# Side-chain replacements in a minibinder for a cyanobacterial winged helix-turn-helix regulator

The surface covered by the binder combined an extended segment near the target's N terminus, portions of several helices, and a stretch of strand with its neighbouring loops. The target was a winged helix-turn-helix transcriptional regulator from Cyanobacteriota, possibly one domain of the full protein, and the binder was a helical minibinder of 71 residues.

Target sequence: MARTSIQSQGSQAIQYPDRTTKRAEQAMRCLPFQMPLLAAMRSSSVPLLSIVGLEGVERNYTTRPRSELAVENDLMWLIQVGVLRREVDGQGITDSFRLTPLGRQLLEKWERLGETLPPPSLSDRLDHTLNRWLRLSV

Starting binder sequence: QHRAYPYLEAPRMVRSYIRIYEQVENGEDTPELRRFLEVARKAVPGFSDEDIKQAVLEEDEDLIHAVLLTL

A model of the two together, with the target as the first chain:
Amino acid sequence: MARTSIQSQGSQAIQYPDRTTKRAEQAMRCLPFQMPLLAAMRSSSVPLLSIVGLEGVERNYTTRPRSELAVENDLMWLIQVGVLRREVDGQGITDSFRLTPLGRQLLEKWERLGETLPPPSLSDRLDHTLNRWLRLSV
Amino acid sequence: QHRAYPYLEAPRMVRSYIRIYEQVENGEDTPELRRFLEVARKAVPGFSDEDIKQAVLEEDEDLIHAVLLTL
Repeated sequence: MARTSIQSQGSQAIQYPDRTTKRAEQAMRCLPFQMPLLAAMRSSSVPLLSIVGLEGVERNYTTRPRSELAVENDLMWLIQVGVLRREVDGQGITDSFRLTPLGRQLLEKWERLGETLPPPSLSDRLDHTLNRWLRLSV
Repeated sequence: QHRAYPYLEAPRMVRSYIRIYEQVENGEDTPELRRFLEVARKAVPGFSDEDIKQAVLEEDEDLIHAVLLTL
């Protein structure tokens, strides 16, 4: 029996259903985070506080300053739709975030299409809000 | 208990993973495990059920998260 691990095969990417990918893409378009944040999270874990307030704007992670609570709530939604995870070290769960394989696939897609995220349509915003309400109630 | 806990931040996903792990470890054949395997085969085409079960026992966090995210 051949050994089986996605990491041990190296060339095999995880394939996600279209519904899962669409939900994650809508979250990315509807939340206030810019492409530089995603690129930073590909290379390393990114601390919550570097995204908050004027520091986040200076790094081009957001276009307007955002409170710590607002940023954390939006990052948690990105975790729930599968784009992000919290970084874990020897002390436990941290306040830093990095891309999952799904998040990496989405970032690479948008880098090929351009330098900015496509703006959300009205239907994208409605679907995002509904999915967020349903996930919170369930 | 399992390394996947921090990756699976939702308590429902953690409980599902623990059940799946125990079912694989004990050699059980349950509807829950069959659904897990169905989703996993789509996520990693070319993996057999044995390959997927071994990945569960090895606690492959990326595969486990991908399957539970879509369940």

All structures and binding effects described here were predicted by computation, not measured. In each round, a script made replacements in the reference, the best binder up to that point.

## Binder positions around the target's N-terminal segment

Round 1 combined Phe47Asn, Glu58Leu and Ala66Leu, and the modelled interface deteriorated sharply. The binder's loop residue Phe47 had rested on target Ile6, its Glu58 had grazed the target's N terminus, and its Ala66, in helix 5, had fitted against target Ile14 and Tyr16. The variant could not be placed reliably. Lost hydrophobic contact and crowding were both plausible causes.

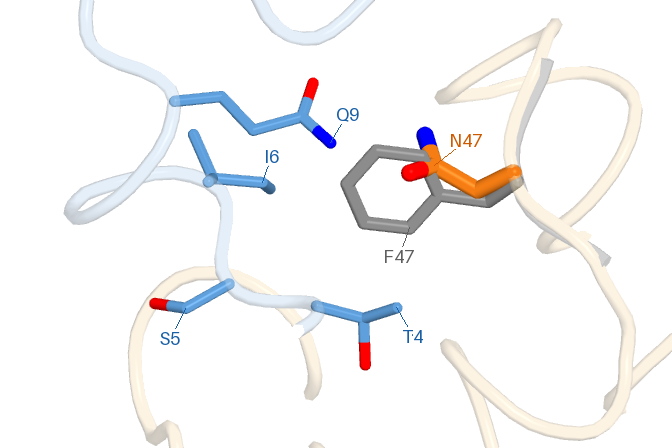
Phe47Asn, overlaid on the earlier pose near target Ser5 and Ile6, with the old side chain gray, the new one orange and target residues blue. Each close-up shows one of several predicted models, with close polar atoms joined by dashes; the text counts only contacts that most of the models share.

In round 2, Pro45Val, Asp51Tyr, Gln54Ala and Glu58Phe together were predicted to diminish binding greatly. Of these binder residues, only Pro45 had made a firm contact, with target Gln15. No dependable pose remained. Removing the proline may have loosened its loop, although the helix 4 replacements could also have contributed.

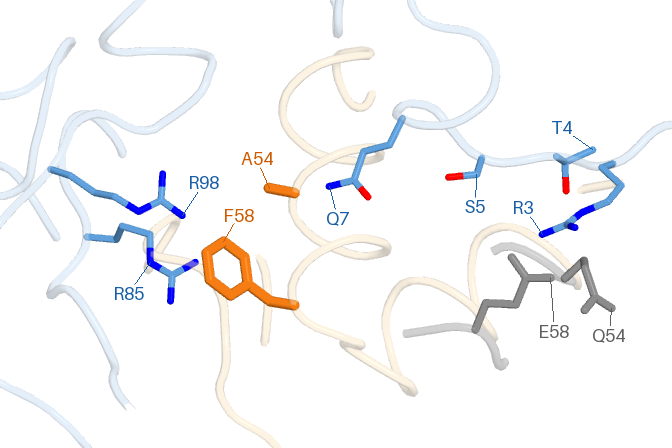
Glu58Phe and Gln54Ala, overlaid on the earlier pose near target Arg3, Thr4 and Ser5.

Ser16Thr, in round 3, left the prediction essentially unchanged. Neither small hydroxyl side chain at this helix 2 position held a contact with the target. Binder Leu69 picked up packing against target Tyr16, without evident benefit.

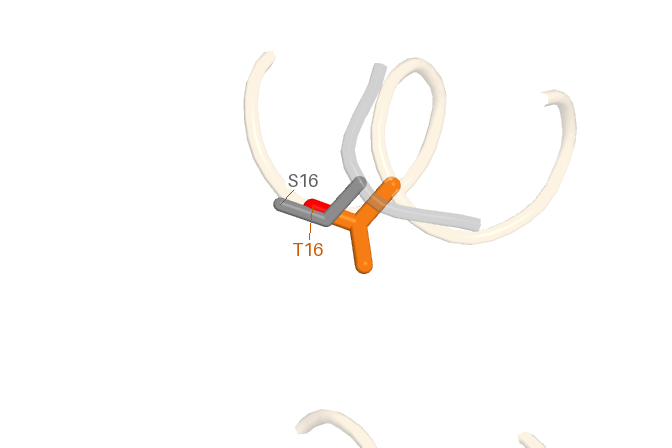
Ser16Thr, with no target residue near enough to be drawn.

With Ala43Ile, Asp60Glu and Ala66Leu, the round 4 variant was far less likely to bind, by the model. Binder Ala43 had shared a backbone hydrogen bond with target Gln15, and binder Asp60 had hydrogen-bonded to target Ser5. The variant's position was uncertain, as in round 1. Both contained Ala66Leu, suggesting limited room beside target Ile14 and Tyr16.

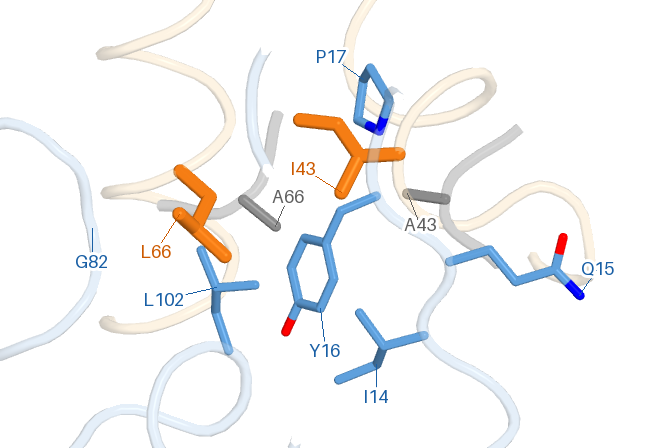
Ala66Leu and Ala43Ile beside target Ile14, Gln15 and Tyr16.

## The flanks near target Ile79, Gln15 and Thr4

Round 5 tested Glu9Val, which came out level in the prediction. The binder's loop glutamate had packed against target Ile79, whereas the shorter valine only brushed it. A salt bridge appeared between binder Asp62 and target Arg85, but the starting design remained the reference.

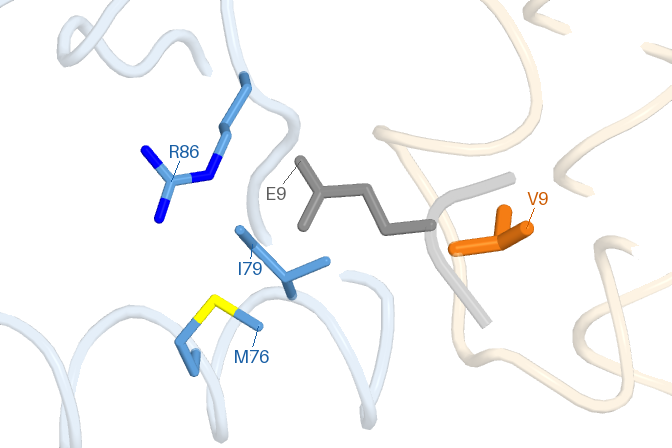
Glu9Val near target Met76, Ile79 and Arg86.

The round 6 replacement, Ala43His, was inferior by the score. At the end of binder helix 3, histidine kept the backbone hydrogen bond to target Gln15, added another to that residue's backbone and packed on target Ile14. Binder Asp62 again paired with target Arg85. The pose shifted, however, so accommodating the polar ring may have cost more than these contacts returned.

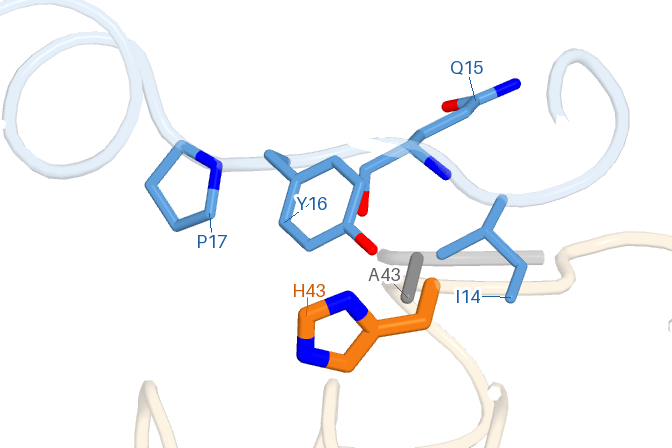
Ala43His beside target Ile14, Gln15 and Pro17.

Glu9Arg, Phe47Leu and Ala66Val came out far behind in round 7, with no reliable pose. The replacements reversed a charge beside target Ile79, shrank the side chain resting on target Ile6, and put a branched one against target Ile14 and Tyr16. Their effects could not be separated, but enlarging binder Ala66 had again accompanied loss of the pose.

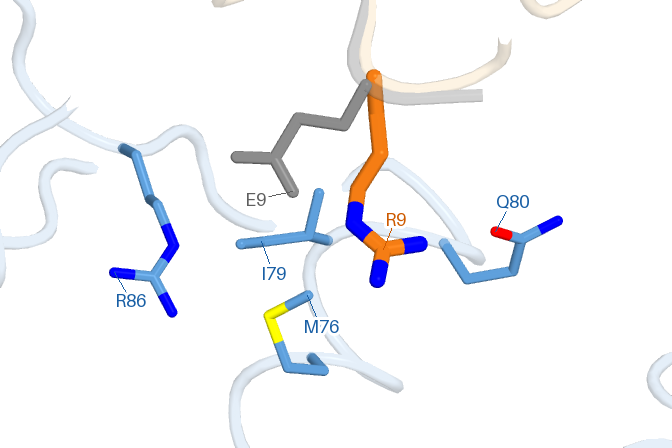
Glu9Arg near target Ile79, Gln80 and Arg86.

In round 8, Glu58Asn was predicted to boost binding, and it was carried forward. The helix 4 glutamate had lightly touched target Arg3, Thr4 and Ser5; the shorter, neutral asparagine grazed only Thr4. Binder Asp62 formed its salt bridge with target Arg85, but that had also happened in rounds 5 and 6 without improvement. The contacts therefore left the gain unexplained.

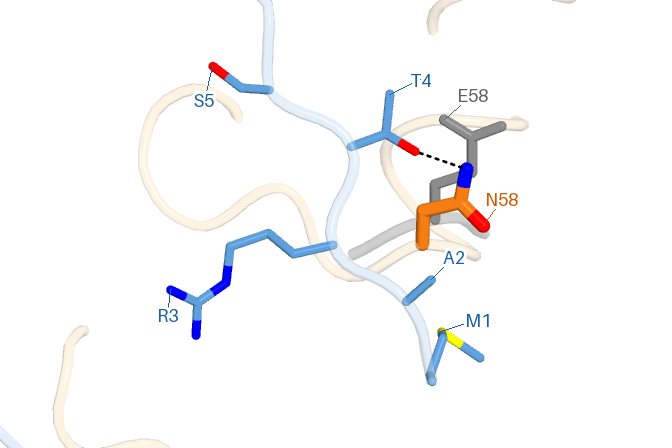
Glu58Asn beside target Arg3, Thr4 and Ser5.

## Binder helix 5 and the adjoining contacts

Round 9 introduced Gly46Ser, His65Asn and Ala66Tyr, a combination greatly inferior by the score. Binder Gly46 had made no lasting contact, while His65 had lain against target Gly82. The model again found no convincing placement. Tyrosine may have overfilled the space occupied by binder Ala66, consistent with the leucine and valine variants.

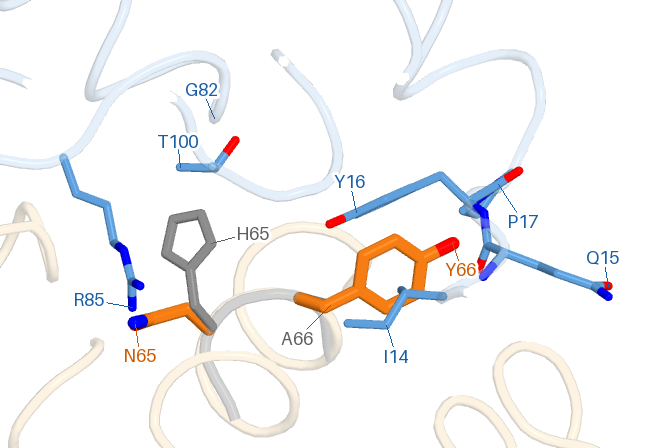
Ala66Tyr and His65Asn, overlaid on the earlier pose near target Ile14, Tyr16 and Gly82.

The modelled interface deteriorated severely with Glu9Tyr, Val44Ala, Glu61Arg and Leu71Asn in round 10. In the reference, binder Glu9 and Glu61 had formed salt bridges with target Arg86 and Arg85, respectively. Both were lost, and the new arginine placed positive charge beside Arg85, which probably repelled it. The other two replacements removed only faint contacts. As the pose moved, binder Tyr7 and Asp62 also disengaged from target Arg85.

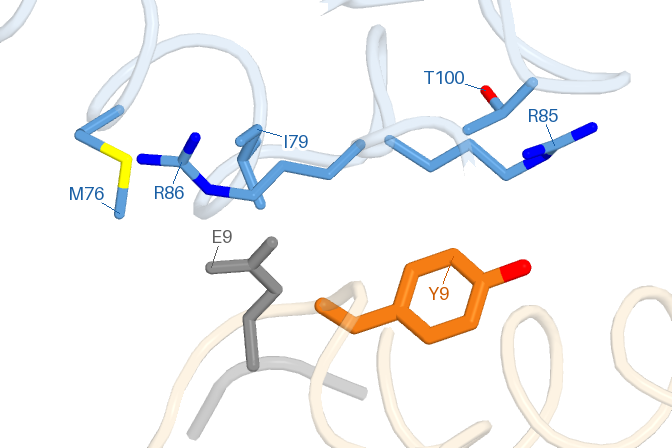
Glu9Tyr near target Ile79, Arg85 and Arg86.

Round 11, comprising Pro6Tyr, Ala43Leu, Glu50Ser and His65Tyr, came out behind in the prediction. On the binder, position 6 lost touch with target Val88, Leu43 gained target Ile14, and position 50 stayed out of contact. Its Tyr65 packed on target Arg85 instead of Gly82, while its Tyr7 left Arg85 in a shifted pose. Competition between these two tyrosines was one possible explanation.

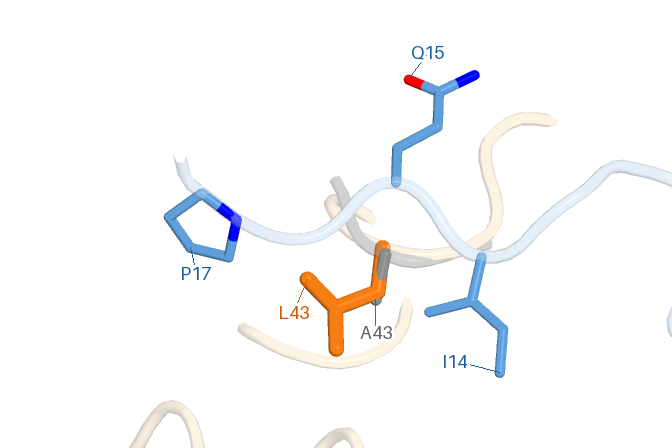
Ala43Leu beside target Ile14, Gln15 and Pro17.

Thr70Asn made the round 12 binder less likely to bind, by the model. Like threonine, asparagine packed on target Pro17 and Thr20, but a hydrogen bond to Thr20 replaced the backbone bond to target Arg19. Farther away, binder Tyr7 lost target Arg85 and binder Glu9 lost target Arg86. These distant losses may have outweighed the new bond.

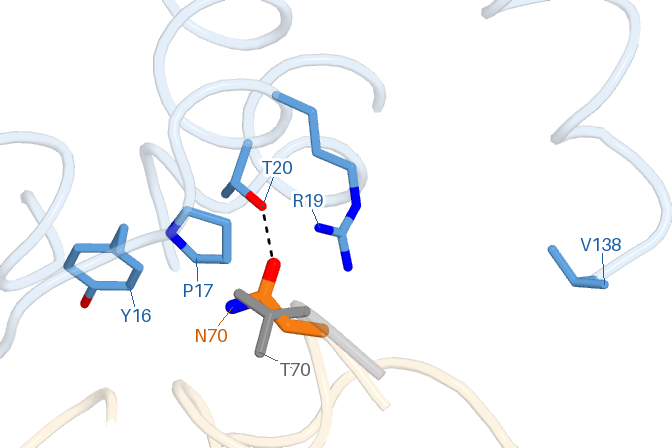
Thr70Asn near target Pro17, Arg19 and Thr20.

In round 13, Ala10Gln, Phe36Tyr, Lys42Glu and Thr70Val were jointly superior by the score, and all entered the reference. Binder Val70 retained packing on target Pro17 but gave up the Thr20 and Arg19 contacts. Binder Gln10 brushed target Gln80 and Arg135, Glu42 still only grazed target Gln15, and Tyr36 made no steady contact. A nonpolar valine might suit the proline ring, and a more acidic binder this arginine-rich surface, but neither effect was isolated.

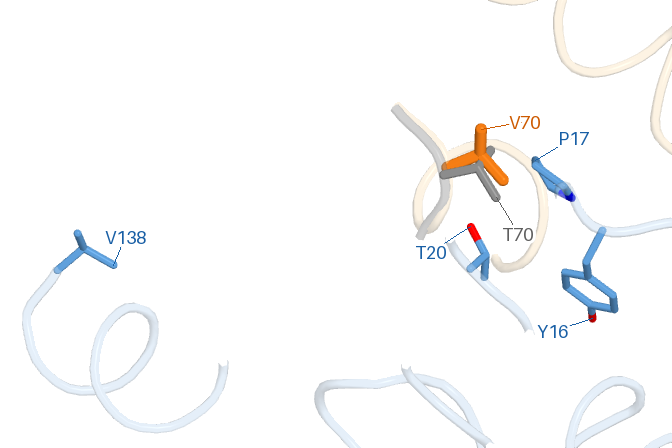
Thr70Val near target Tyr16, Pro17 and Thr20.

## Binder helix 1 and the surface around target Arg85 and Val88

The modelled interface improved with Arg3Ala, Ala4Leu and Pro6Tyr in round 14, and all three were retained. Binder Tyr6 covered target Val88 and Ile93, as proline had, while binder Ala3 lightly touched target Arg85 and Leu4 stayed clear. A broader hydrophobic face or less positive charge near Arg85 could have helped. Pro6Tyr had also appeared in the poorer round 11 variant, so it could not be credited alone.

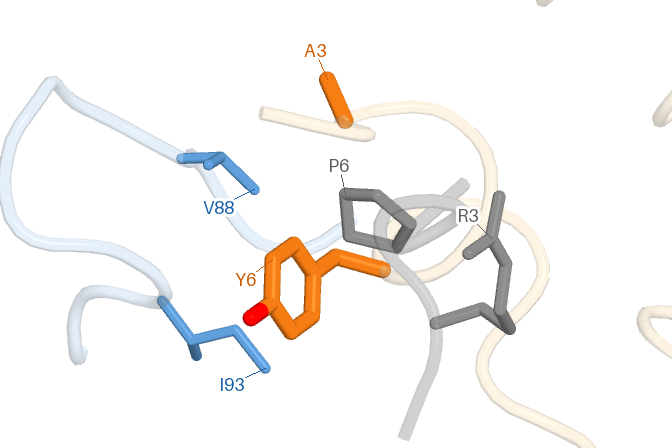
Pro6Tyr and Arg3Ala, shown with target Val88 and Ile93.

Round 15 brought Tyr6Glu, Glu61Asn and Leu63Tyr, which were predicted to diminish binding substantially. Binder Glu6 still packed on target Val88 and Ile93, but put a charge against nonpolar side chains. Binder Asn61 lost the salt bridge to target Arg85. Both changes were plausible penalties. Binder Tyr63 reached target Ile6, while Leu69 slipped off target Val81.

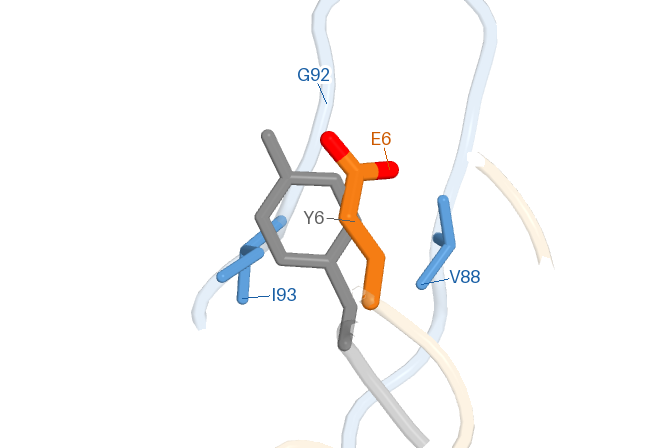
Tyr6Glu near target Val88, Gly92 and Ile93.

Tyr7Glu, Glu61Arg and Leu63Gln proved inferior by the score in round 16. Binder position 7 exchanged aromatic packing on target Arg85 and Thr100 for contact with Val88. Binder Arg61 packed on target Arg85, with like charges now replacing the salt bridge, and Gln63 kept only a faint contact with target Ile14. Disruption around Arg85 seemed the likeliest cause.

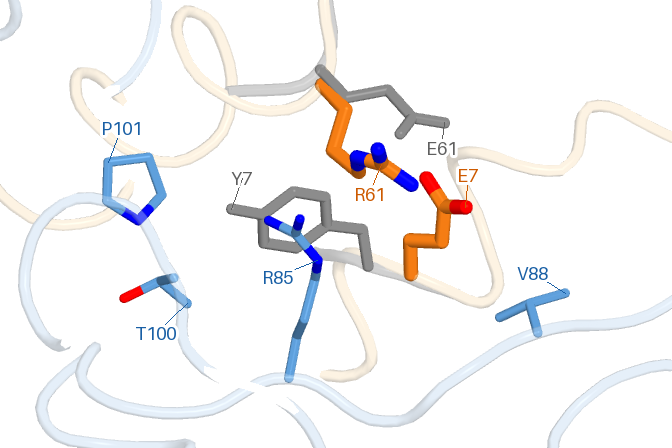
Tyr7Glu and Glu61Arg near target Arg85, Val88 and Thr100.

## Binder helix 3 beside target Ile14 and Gln15

Round 17 examined Ala43Ile alone, and predicted binding barely changed. Isoleucine preserved the backbone hydrogen bond with target Gln15 and added packing on target Ile14. Binder Val44 and Val70 also gained contacts with target Ile6 and Arg19, respectively. This tolerance suggested that the round 4 result owed more to Asp60Glu or Ala66Leu, and that size alone did not explain the histidine result.

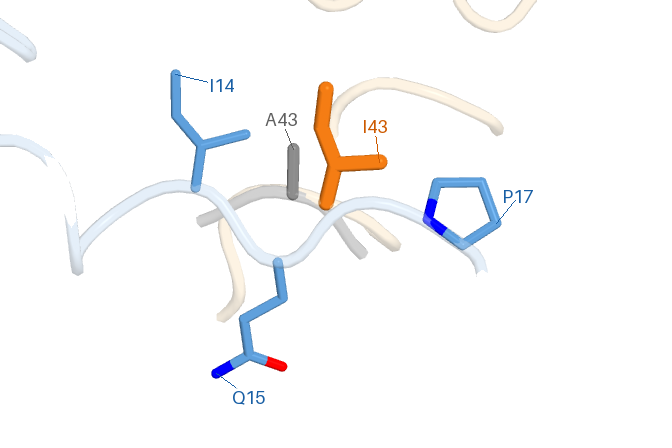
Ala43Ile beside target Ile14, Gln15 and Pro17.

Glu42Lys, Ala43Leu and Gly46Asn, in round 18, were about even with the reference by the score and were not kept. Binder Leu43 behaved like isoleucine, Asn46 made no stable contact, and Val70 again bonded to target Arg19. Binder Lys42 merely grazed target Gln15, and its apparent tolerance weakened the case that charge at this position drove the round 13 gain.

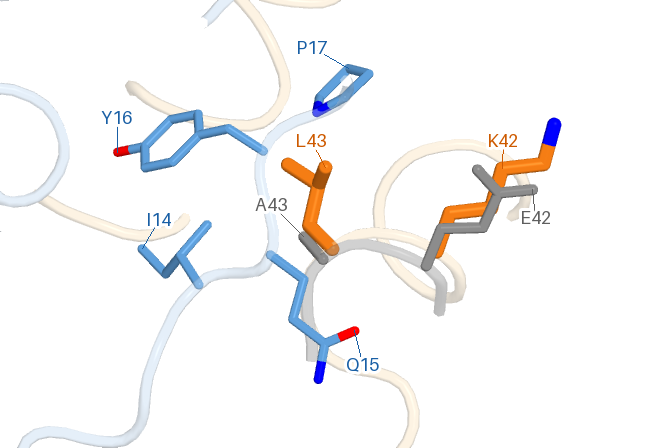
Ala43Leu and Glu42Lys near target Ile14, Gln15 and Tyr16.

## The resulting interface

The round 14 design was the best overall. It came out far ahead of the start in the prediction, with a confidently modelled interface, and carried Arg3Ala, Ala4Leu, Pro6Tyr, Ala10Gln, Phe36Tyr, Lys42Glu, Glu58Asn and Thr70Val.

Final binder sequence: QHALYYYLEQPRMVRSYIRIYEQVENGEDTPELRRYLEVAREAVPGFSDEDIKQAVLNEDEDLIHAVLLVL

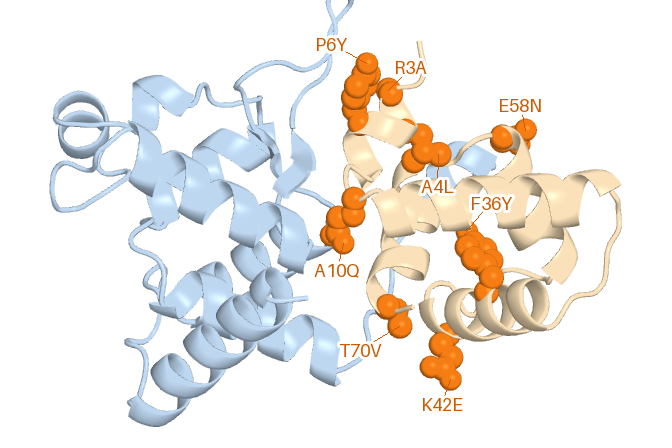
The final complex, with the target pale blue, the binder pale orange and side chains differing from the start as orange spheres.

The predictions favored a binder that paired nonpolar packing with acidic partners for the target's arginines. Binder Tyr6 covered target Val88 and Ile93, and binder Tyr7 lay on target Arg85 and Thr100. Binder Glu61 formed a salt bridge with target Arg85, as did Glu9 with target Arg86, although valine had been tolerated at position 9 in the starting design. Binder Arg12 remained near target Arg135, an untested like-charge pairing.

Along binder helix 5, the favored arrangement placed Asp62 on target Pro101, a small Ala66 against target Ile14 and Tyr16, Leu69 on target Thr20, Val81 and Gly82, and Val70 on target Pro17. Target Gln15 was held by binder Pro45 and the backbone of position 43, where alanine sufficed and larger aliphatic side chains were tolerated.

The predictions argued directly against histidine at binder position 43 and asparagine at 70. Less conclusively, because other replacements accompanied them, they disfavored enlarging Ala66, removing or reversing the charge of Glu61, and putting glutamate at positions 6 or 7.